User: The target is an RlpA-like double-psi beta-barrel domain-containing protein from Sordariomycetes fungi, or possibly one domain of it.

Target sequence: MTYYDLGLGSCGLDDSGKDDTDSIVALSHLQMGEQSNDNPFCGRTISIRMGDKMTEATVRDKCMGCATEDIDVSKAVFNDLVGSLDAGRVRVEWWFN

Starting minibinder: MELVEISFDKAIKLLKEGIRVFISDGYGEPEVLNKGVEKILSDEDLRRAYKNMRFFILKEDLQ

Structure prediction before any mutation:
Amino acid sequence: MTYYDLGLGSCGLDDSGKDDTDSIVALSHLQMGEQSNDNPFCGRTISIRMGDKMTEATVRDKCMGCATEDIDVSKAVFNDLVGSLDAGRVRVEWWFN
Amino acid sequence: MELVEISFDKAIKLLKEGIRVFISDGYGEPEVLNKGVEKILSDEDLRRAYKNMRFFILKEDLQ
């Protein structure tokens, strides 16, 4: 799990300025497939667990550089699980709800 | 580890049976597809999302 700066997502929604407030995830392009705005994964939720901490995020974007099991999250999600941004990358479990 | 290419229809059937399926866009190595996608999306939605994708299974899982 990594984090990124939110903007106009591949699901066709503008999430600019929501980095610290909204629980958003980008999934691998191999996981989501070729579609953009009409992508059937858009609006689905995932659960993310790190140790005994767990949170939820909504799929609103596509990660072109991610492996299938990698996720790229809003800073809000990363901070909720980790408590800071300093690690940059952490190991998590995640699954579709 | 040896992979064997399969059709989309075979891939969806094997996902529903709990078999590990790998996906590729034609660039780089095939990667494991998250096995929960068949539970959250219909076959029609999966076919639309995965248009032009290639699917594989482990040779040891071939029956």

What is the site like?

Reply: It includes the target's helical L30 and Q31, loop residues E34, P40, F41 and A67 to E69, and strand residues R44 and F96. These offer hydrophobic surfaces alongside hydrogen-bonding groups. Every structure and every effect on binding here is a computational prediction, not a measurement.

User: The starting design is the first template. Is the double mutation E31M and V32F enhancing, neutral or detrimental for affinity?

Reply: Detrimental, by prediction, so neither is kept. In the template's loop, E31 rests against target L30, A67 and T68 and hydrogen-bonds to the T68 backbone. Binder V32 lies against target E69 while its backbone bonds to T68. The variant has no reliable placement, and the two mutations' effects cannot be separated.

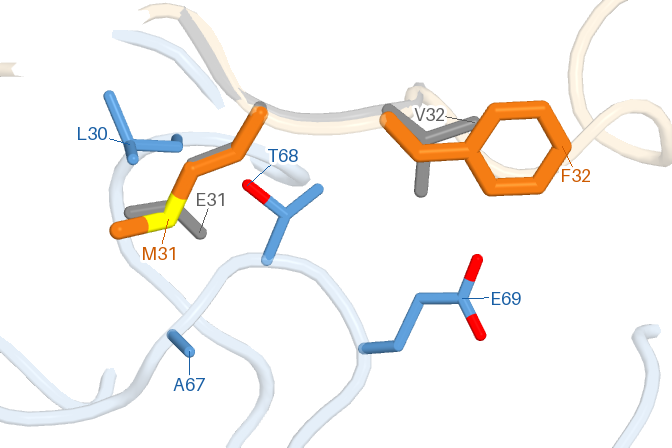
E31M and V32F, with old side chains in gray, new ones in orange, and target L30, A67, T68 and E69 in blue. Only one of the repeated predictions is pictured each time, with dashes for its possible hydrogen bonds; only those that persist from model to model count as bonds in the text.

User: How does E31Q look for binding?

Reply: Promising: predicted binding improves, and this becomes the template. Glutamine keeps glutamate's contacts with target L30, A67 and T68, including the bond to the T68 backbone. The contacts alone don't explain the gain, but a neutral amide may be easier to shield from water than a carboxylate.

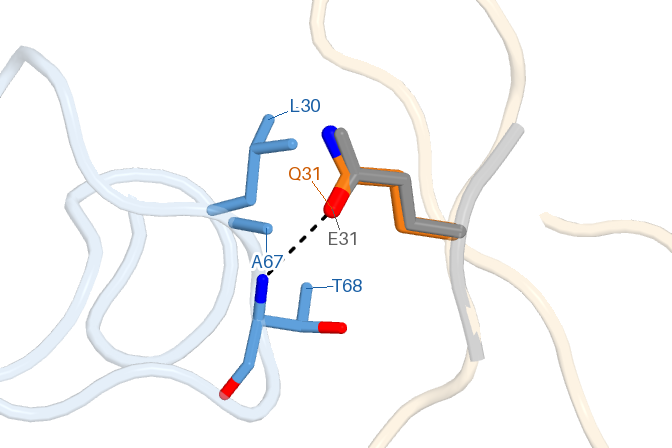
E31Q beside target L30, A67 and T68.

User: Does the A49E variant bind more tightly than the template?

Reply: No, it is predicted to bind far less tightly, so alanine stays. A49, in the binder's third helix, sits against target P40 and shares a backbone-to-backbone hydrogen bond with target E34. Glutamate keeps both and adds bonds to target E34 and Q35, but binder Y50 loses contact with target F41. The extra bonds may not repay the cost of accommodating a larger, charged group.

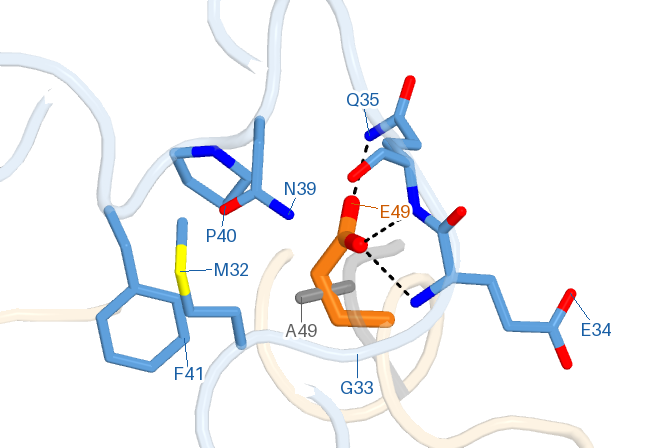
A49E among target residues including E34, Q35, P40 and F41.

User: How would you classify L41K?

Reply: Strongly detrimental to predicted affinity, and it is dropped. Binder L41, in a loop, covers target P40 and F41, whereas the lysine variant finds no dependable binding position. A charge probably suits that nonpolar patch poorly.

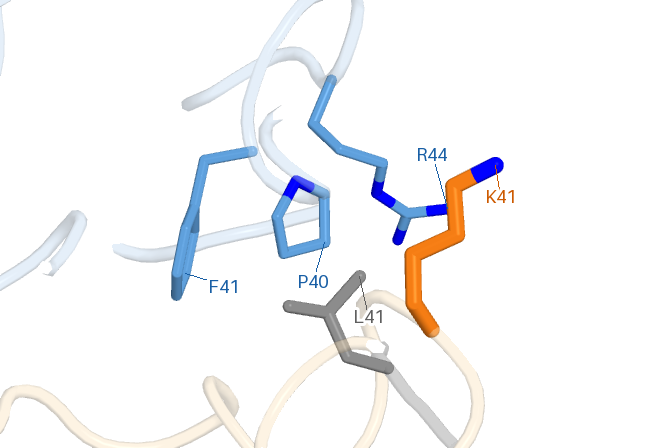
L41K near target P40, F41 and R44.

User: What is the outlook for G36A?

Reply: Poor; modelled binding deteriorates, and glycine stays. Either residue, in the binder's second helix, only grazes target F96, so the contacts leave this loss unexplained.

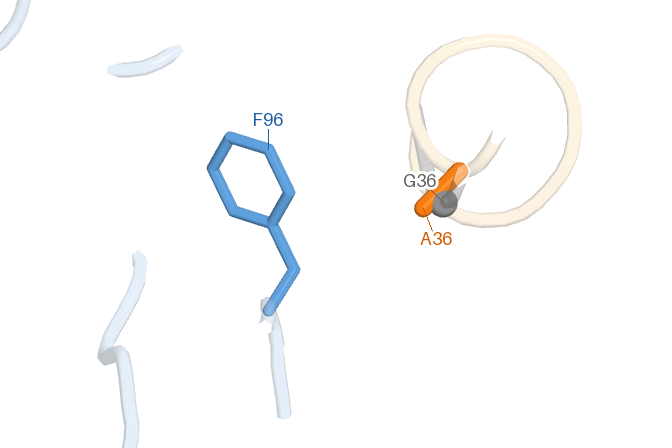
G36A next to target F96.

User: Does combining V32H and I40L tighten binding?

Reply: No, binding is expected to weaken, and the template stands. Binder H32 keeps the backbone bond to target T68 and replaces valine's packing against E69 with a hydrogen bond. In the binder's second helix, L40 still meets target F41, R44 and F96 but lacks the backbone bond I40 makes to R44. Either mutation could be responsible.

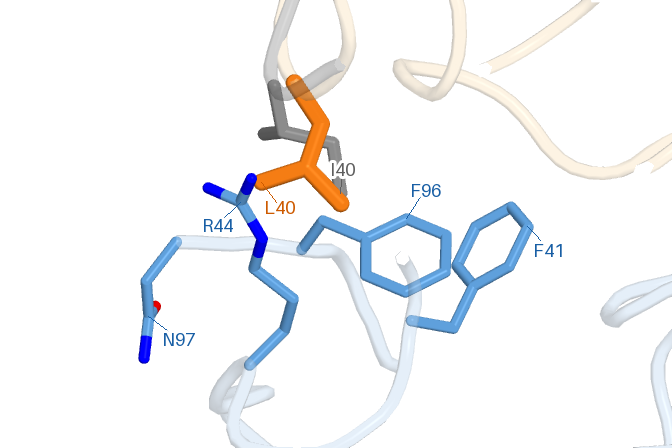
I40L with target F41, R44, F96 and N97.

User: Is A49F enhancing, neutral or detrimental?

Reply: Detrimental by a wide predicted margin, so it is discarded. Alanine's close fit by target E34 and P40 gives way to a complex that cannot be modelled with certainty. Together with A49E, this suggests little room for a larger side chain, charged or hydrophobic.

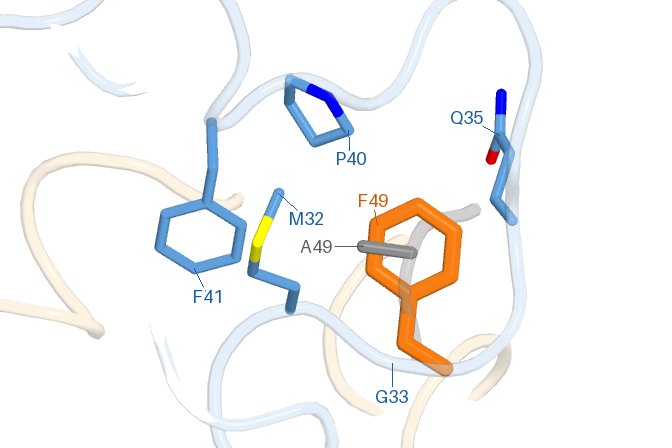
A49F amid target M32, G33, Q35, P40 and F41.

User: How do D25S and A49P look together?

Reply: Very poor; computed binding falls sharply, and neither carries forward. Binder D25, in a loop, touches target L30 in the template, but the variant's contacts are uncertain. Proline lacks a backbone NH and could disturb the binder's helix or its bond to target E34, though this trial doesn't isolate it.

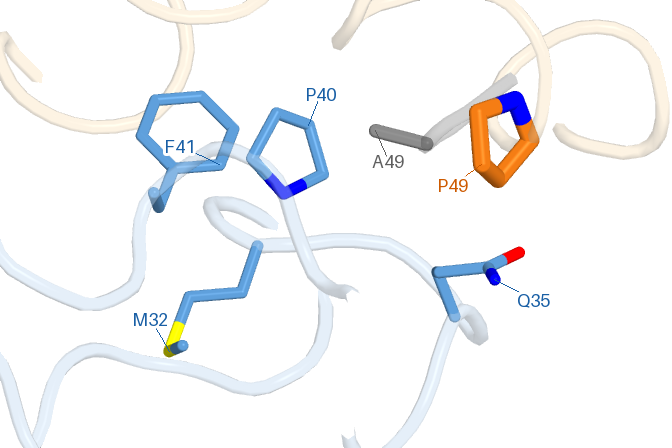
A49P, laid onto the template's pose, with target M32, Q35, P40 and F41.

User: Does the Q31L variant hold the target more tightly?

Reply: No, much less tightly in the prediction, so glutamine remains. No trustworthy bound arrangement emerges. Leucine's side chain cannot reproduce glutamine's hydrogen bond to the target T68 backbone, which suggests that hydrophobic contact with target L30 and A67 is not enough.

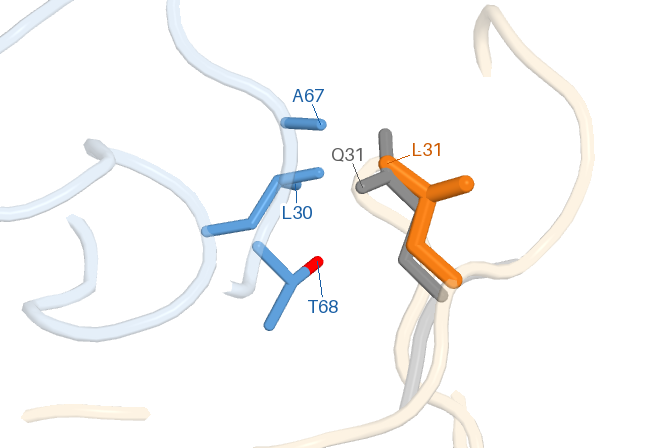
Q31L near target L30, A67 and T68.

User: How would you classify E38V with L41V?

Reply: Strongly enhancing for predicted affinity, and both join E31Q in the template. Binder position 38, in the second helix, has no persistent target contact before or after. Binder V41 keeps leucine's contacts with target P40 and F41. Elsewhere, binder L33 now reaches target Q31, and binder L46 meets target F41 while binder Y50 leaves it. The shorter valine at 41 may let its neighbors settle differently, but neither mutation can be credited alone.

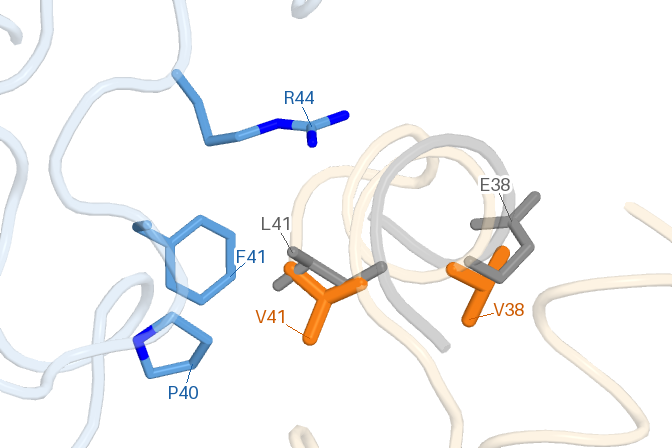
L41V and E38V with target P40, F41 and R44.

User: How does F55L look for binding?

Reply: Unremarkable, with predicted binding about the same, and it isn't adopted. Neither residue at this position in the binder's third strand consistently reaches the target. Binder A49 loses its contact with target P40, at no evident cost.

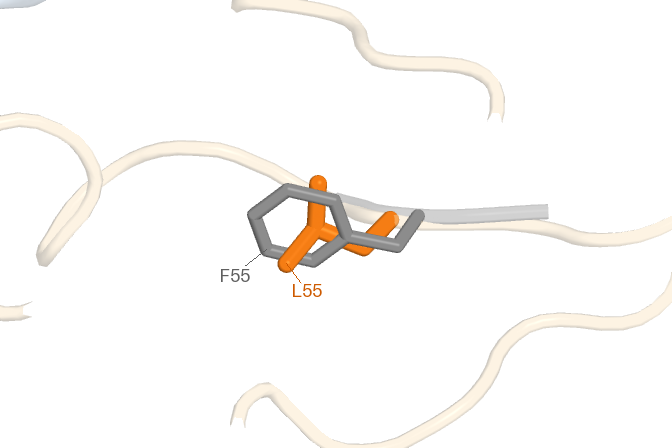
F55L, with no target residue close enough to draw.

User: Does the variant with V37A and R48A bind more tightly?

Reply: No, about as tightly by prediction, so the template stays. In the binder's second helix, V37 touches target F41 and F96, while alanine reaches only F41. In its third helix, R48 merely brushes target E34 and Q35, and alanine brushes Q35. Binder Y50 gains a hydrogen bond to target Q31, which might offset the lost packing.

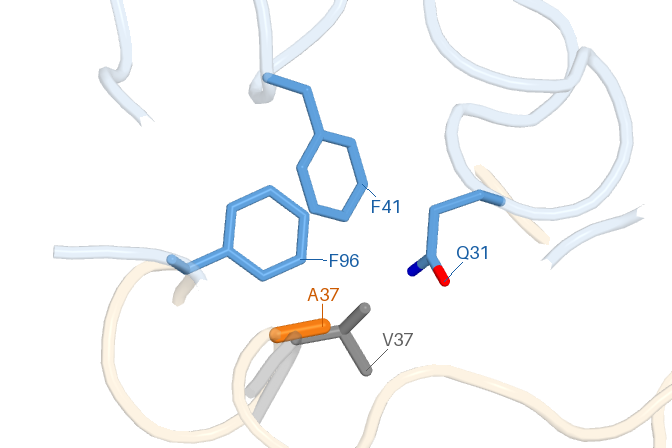
V37A beside target Q31, F41 and F96.

User: Is Q31Y enhancing, neutral or detrimental?

Reply: Heavily detrimental to computed affinity, and it is set aside. Tyrosine still lies against target L30, A67 and T68, and binder D25 gains contact with target H29, but the bond to the T68 backbone disappears. As with leucine, the likely lesson is that packing cannot replace that bond.

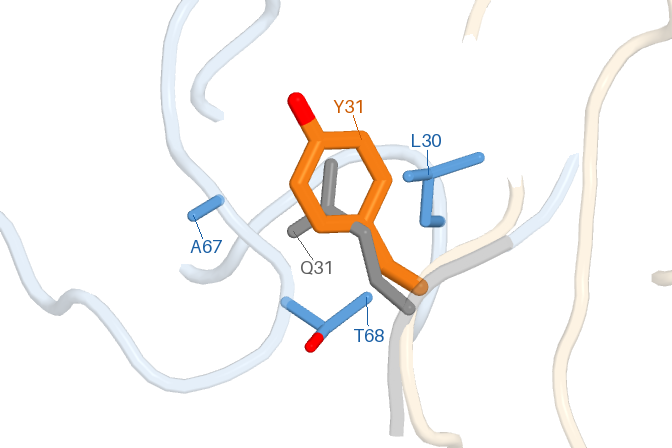
Q31Y alongside target L30, A67 and T68.

User: What is the outlook for Q31E with L58D?

Reply: Poor; predicted binding declines, and neither is kept. Binder E31 makes the same contacts as glutamine, and position 58, in the binder's third strand, has no lasting target contact either way. The result fits the earlier preference for glutamine over glutamate, although L58D may contribute.

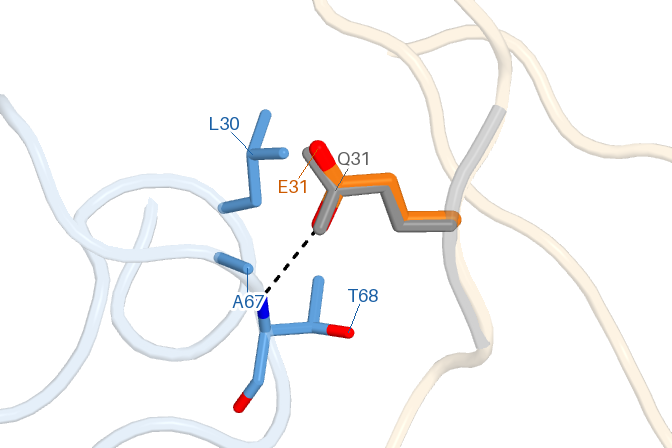
Q31E with target L30, A67 and T68.

User: Do D25E and V37L give tighter binding than the template?

Reply: No, weaker binding is predicted, so both are dropped. Binder D25 rests on target L30, whereas glutamate only skims H29 and L30. Binder L37 keeps valine's contacts with target F41 and F96. Both side chains grow longer, and either might fit less well.

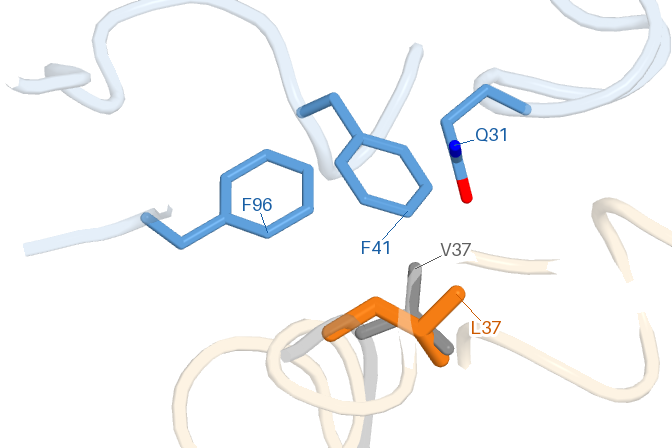
V37L near target Q31, F41 and F96.

User: How would you classify M53L?

Reply: Neutral for predicted affinity, and methionine stays. This binder loop residue leans on target L30, which leucine hardly reaches. That contact therefore seems to contribute little.

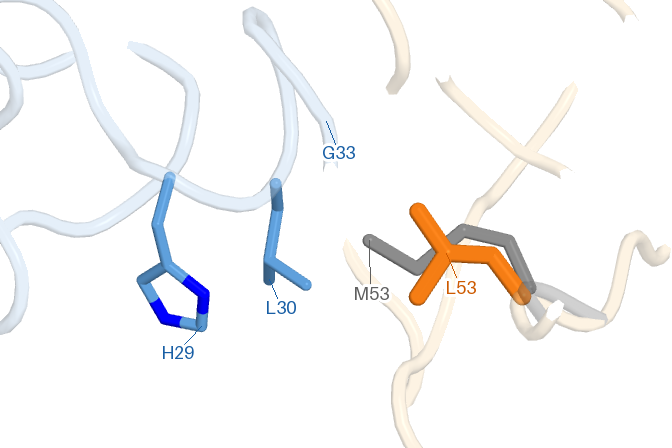
M53L beside target H29, L30 and G33.

User: How does F56Y look?

Reply: Unremarkable; modelled binding is essentially unchanged, and the template is retained. Neither ring, on the binder's third strand, engages the target steadily, so the added hydroxyl has no obvious partner there.

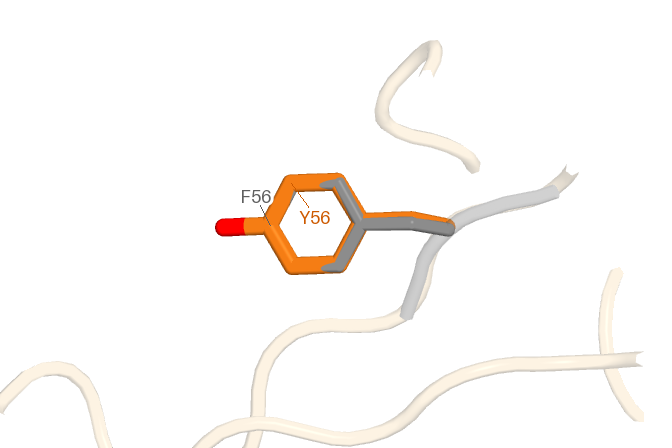
F56Y, with no target residue within drawing range.

User: Does the variant with I23L and R48A bind more tightly?

Reply: No, it is expected to bind about as tightly, and it isn't carried forward. Position 23, in the binder's second strand, only grazes target L30 and T68 with either residue, and binder position 48 remains marginal near target Q35. Binder L33 loses contact with target Q31. Both trials containing R48A are neutral, suggesting the arginine is dispensable in this template.

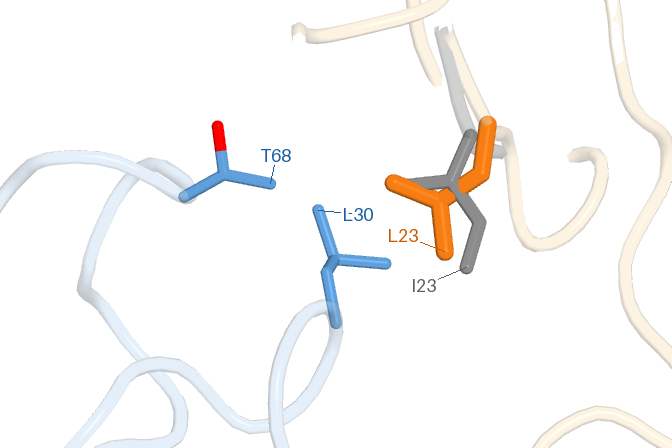
I23L near target L30 and T68.

User: Is V32N with I40L enhancing, neutral or detrimental?

Reply: Detrimental, by prediction, so the template stands. Like histidine, binder N32 keeps the backbone bond to target T68 and trades packing against E69 for a hydrogen bond. Binder L40 retains isoleucine's contacts, this time including the bond to target R44, while binder L33 loses target Q31. Both I40L trials also put a polar residue at binder position 32, so the cause remains open.

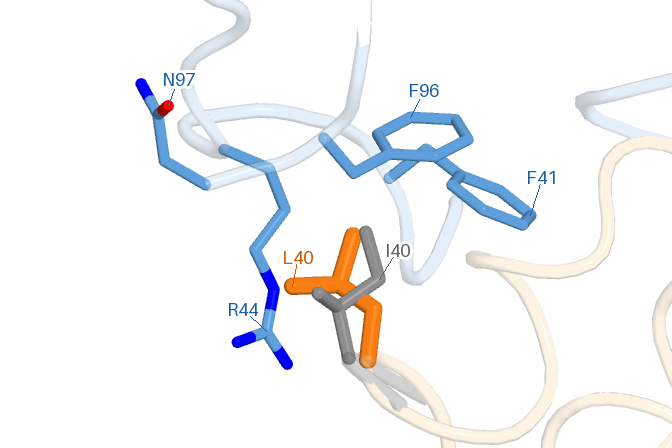
I40L among target F41, R44, F96 and N97.

User: Which design comes out best overall?

Reply: The one carrying E31Q, E38V and L41V, which is predicted to bind far better than the start, with a confidently modelled interface.

Final sequence: MELVEISFDKAIKLLKEGIRVFISDGYGEPQVLNKGVVKIVSDEDLRRAYKNMRFFILKEDLQ

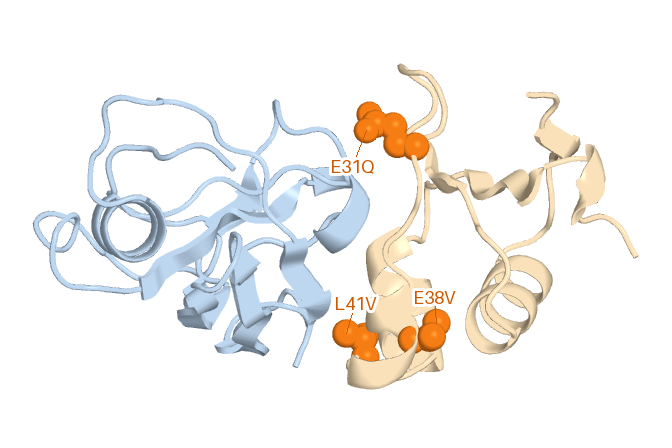
The whole final complex, with the target in pale blue, the binder in pale orange, and the side chains from E31Q, E38V and L41V as orange spheres.

User: What does this target want from a binder?

Reply: The predictions favor a neutral hydrogen-bonding side chain at binder position 31, where glutamine fits against target L30, A67 and T68 and bonds to the T68 backbone. Glutamate fares worse, and leucine and tyrosine far worse.

Around target P40, F41 and F96, they favor aliphatic side chains, supplied by binder V37, I40, V41 and L46. Valine at 41 is supported only together with valine at 38, and lysine at 41 is one to avoid.

At binder position 49, where the backbone bonds to target E34, they favor little alanine over glutamate or phenylalanine, and probably over proline. Keeping binder D25, V32 and I40 looks prudent, though that evidence comes only from paired mutations, and glycine is preferred to alanine at 36. Binder positions 23, 48, 53, 55 and 56 tolerate the substitutions tried. Added hydrogen bonds alone are no sign of improvement: side-chain size and polarity appear to need matching to each patch.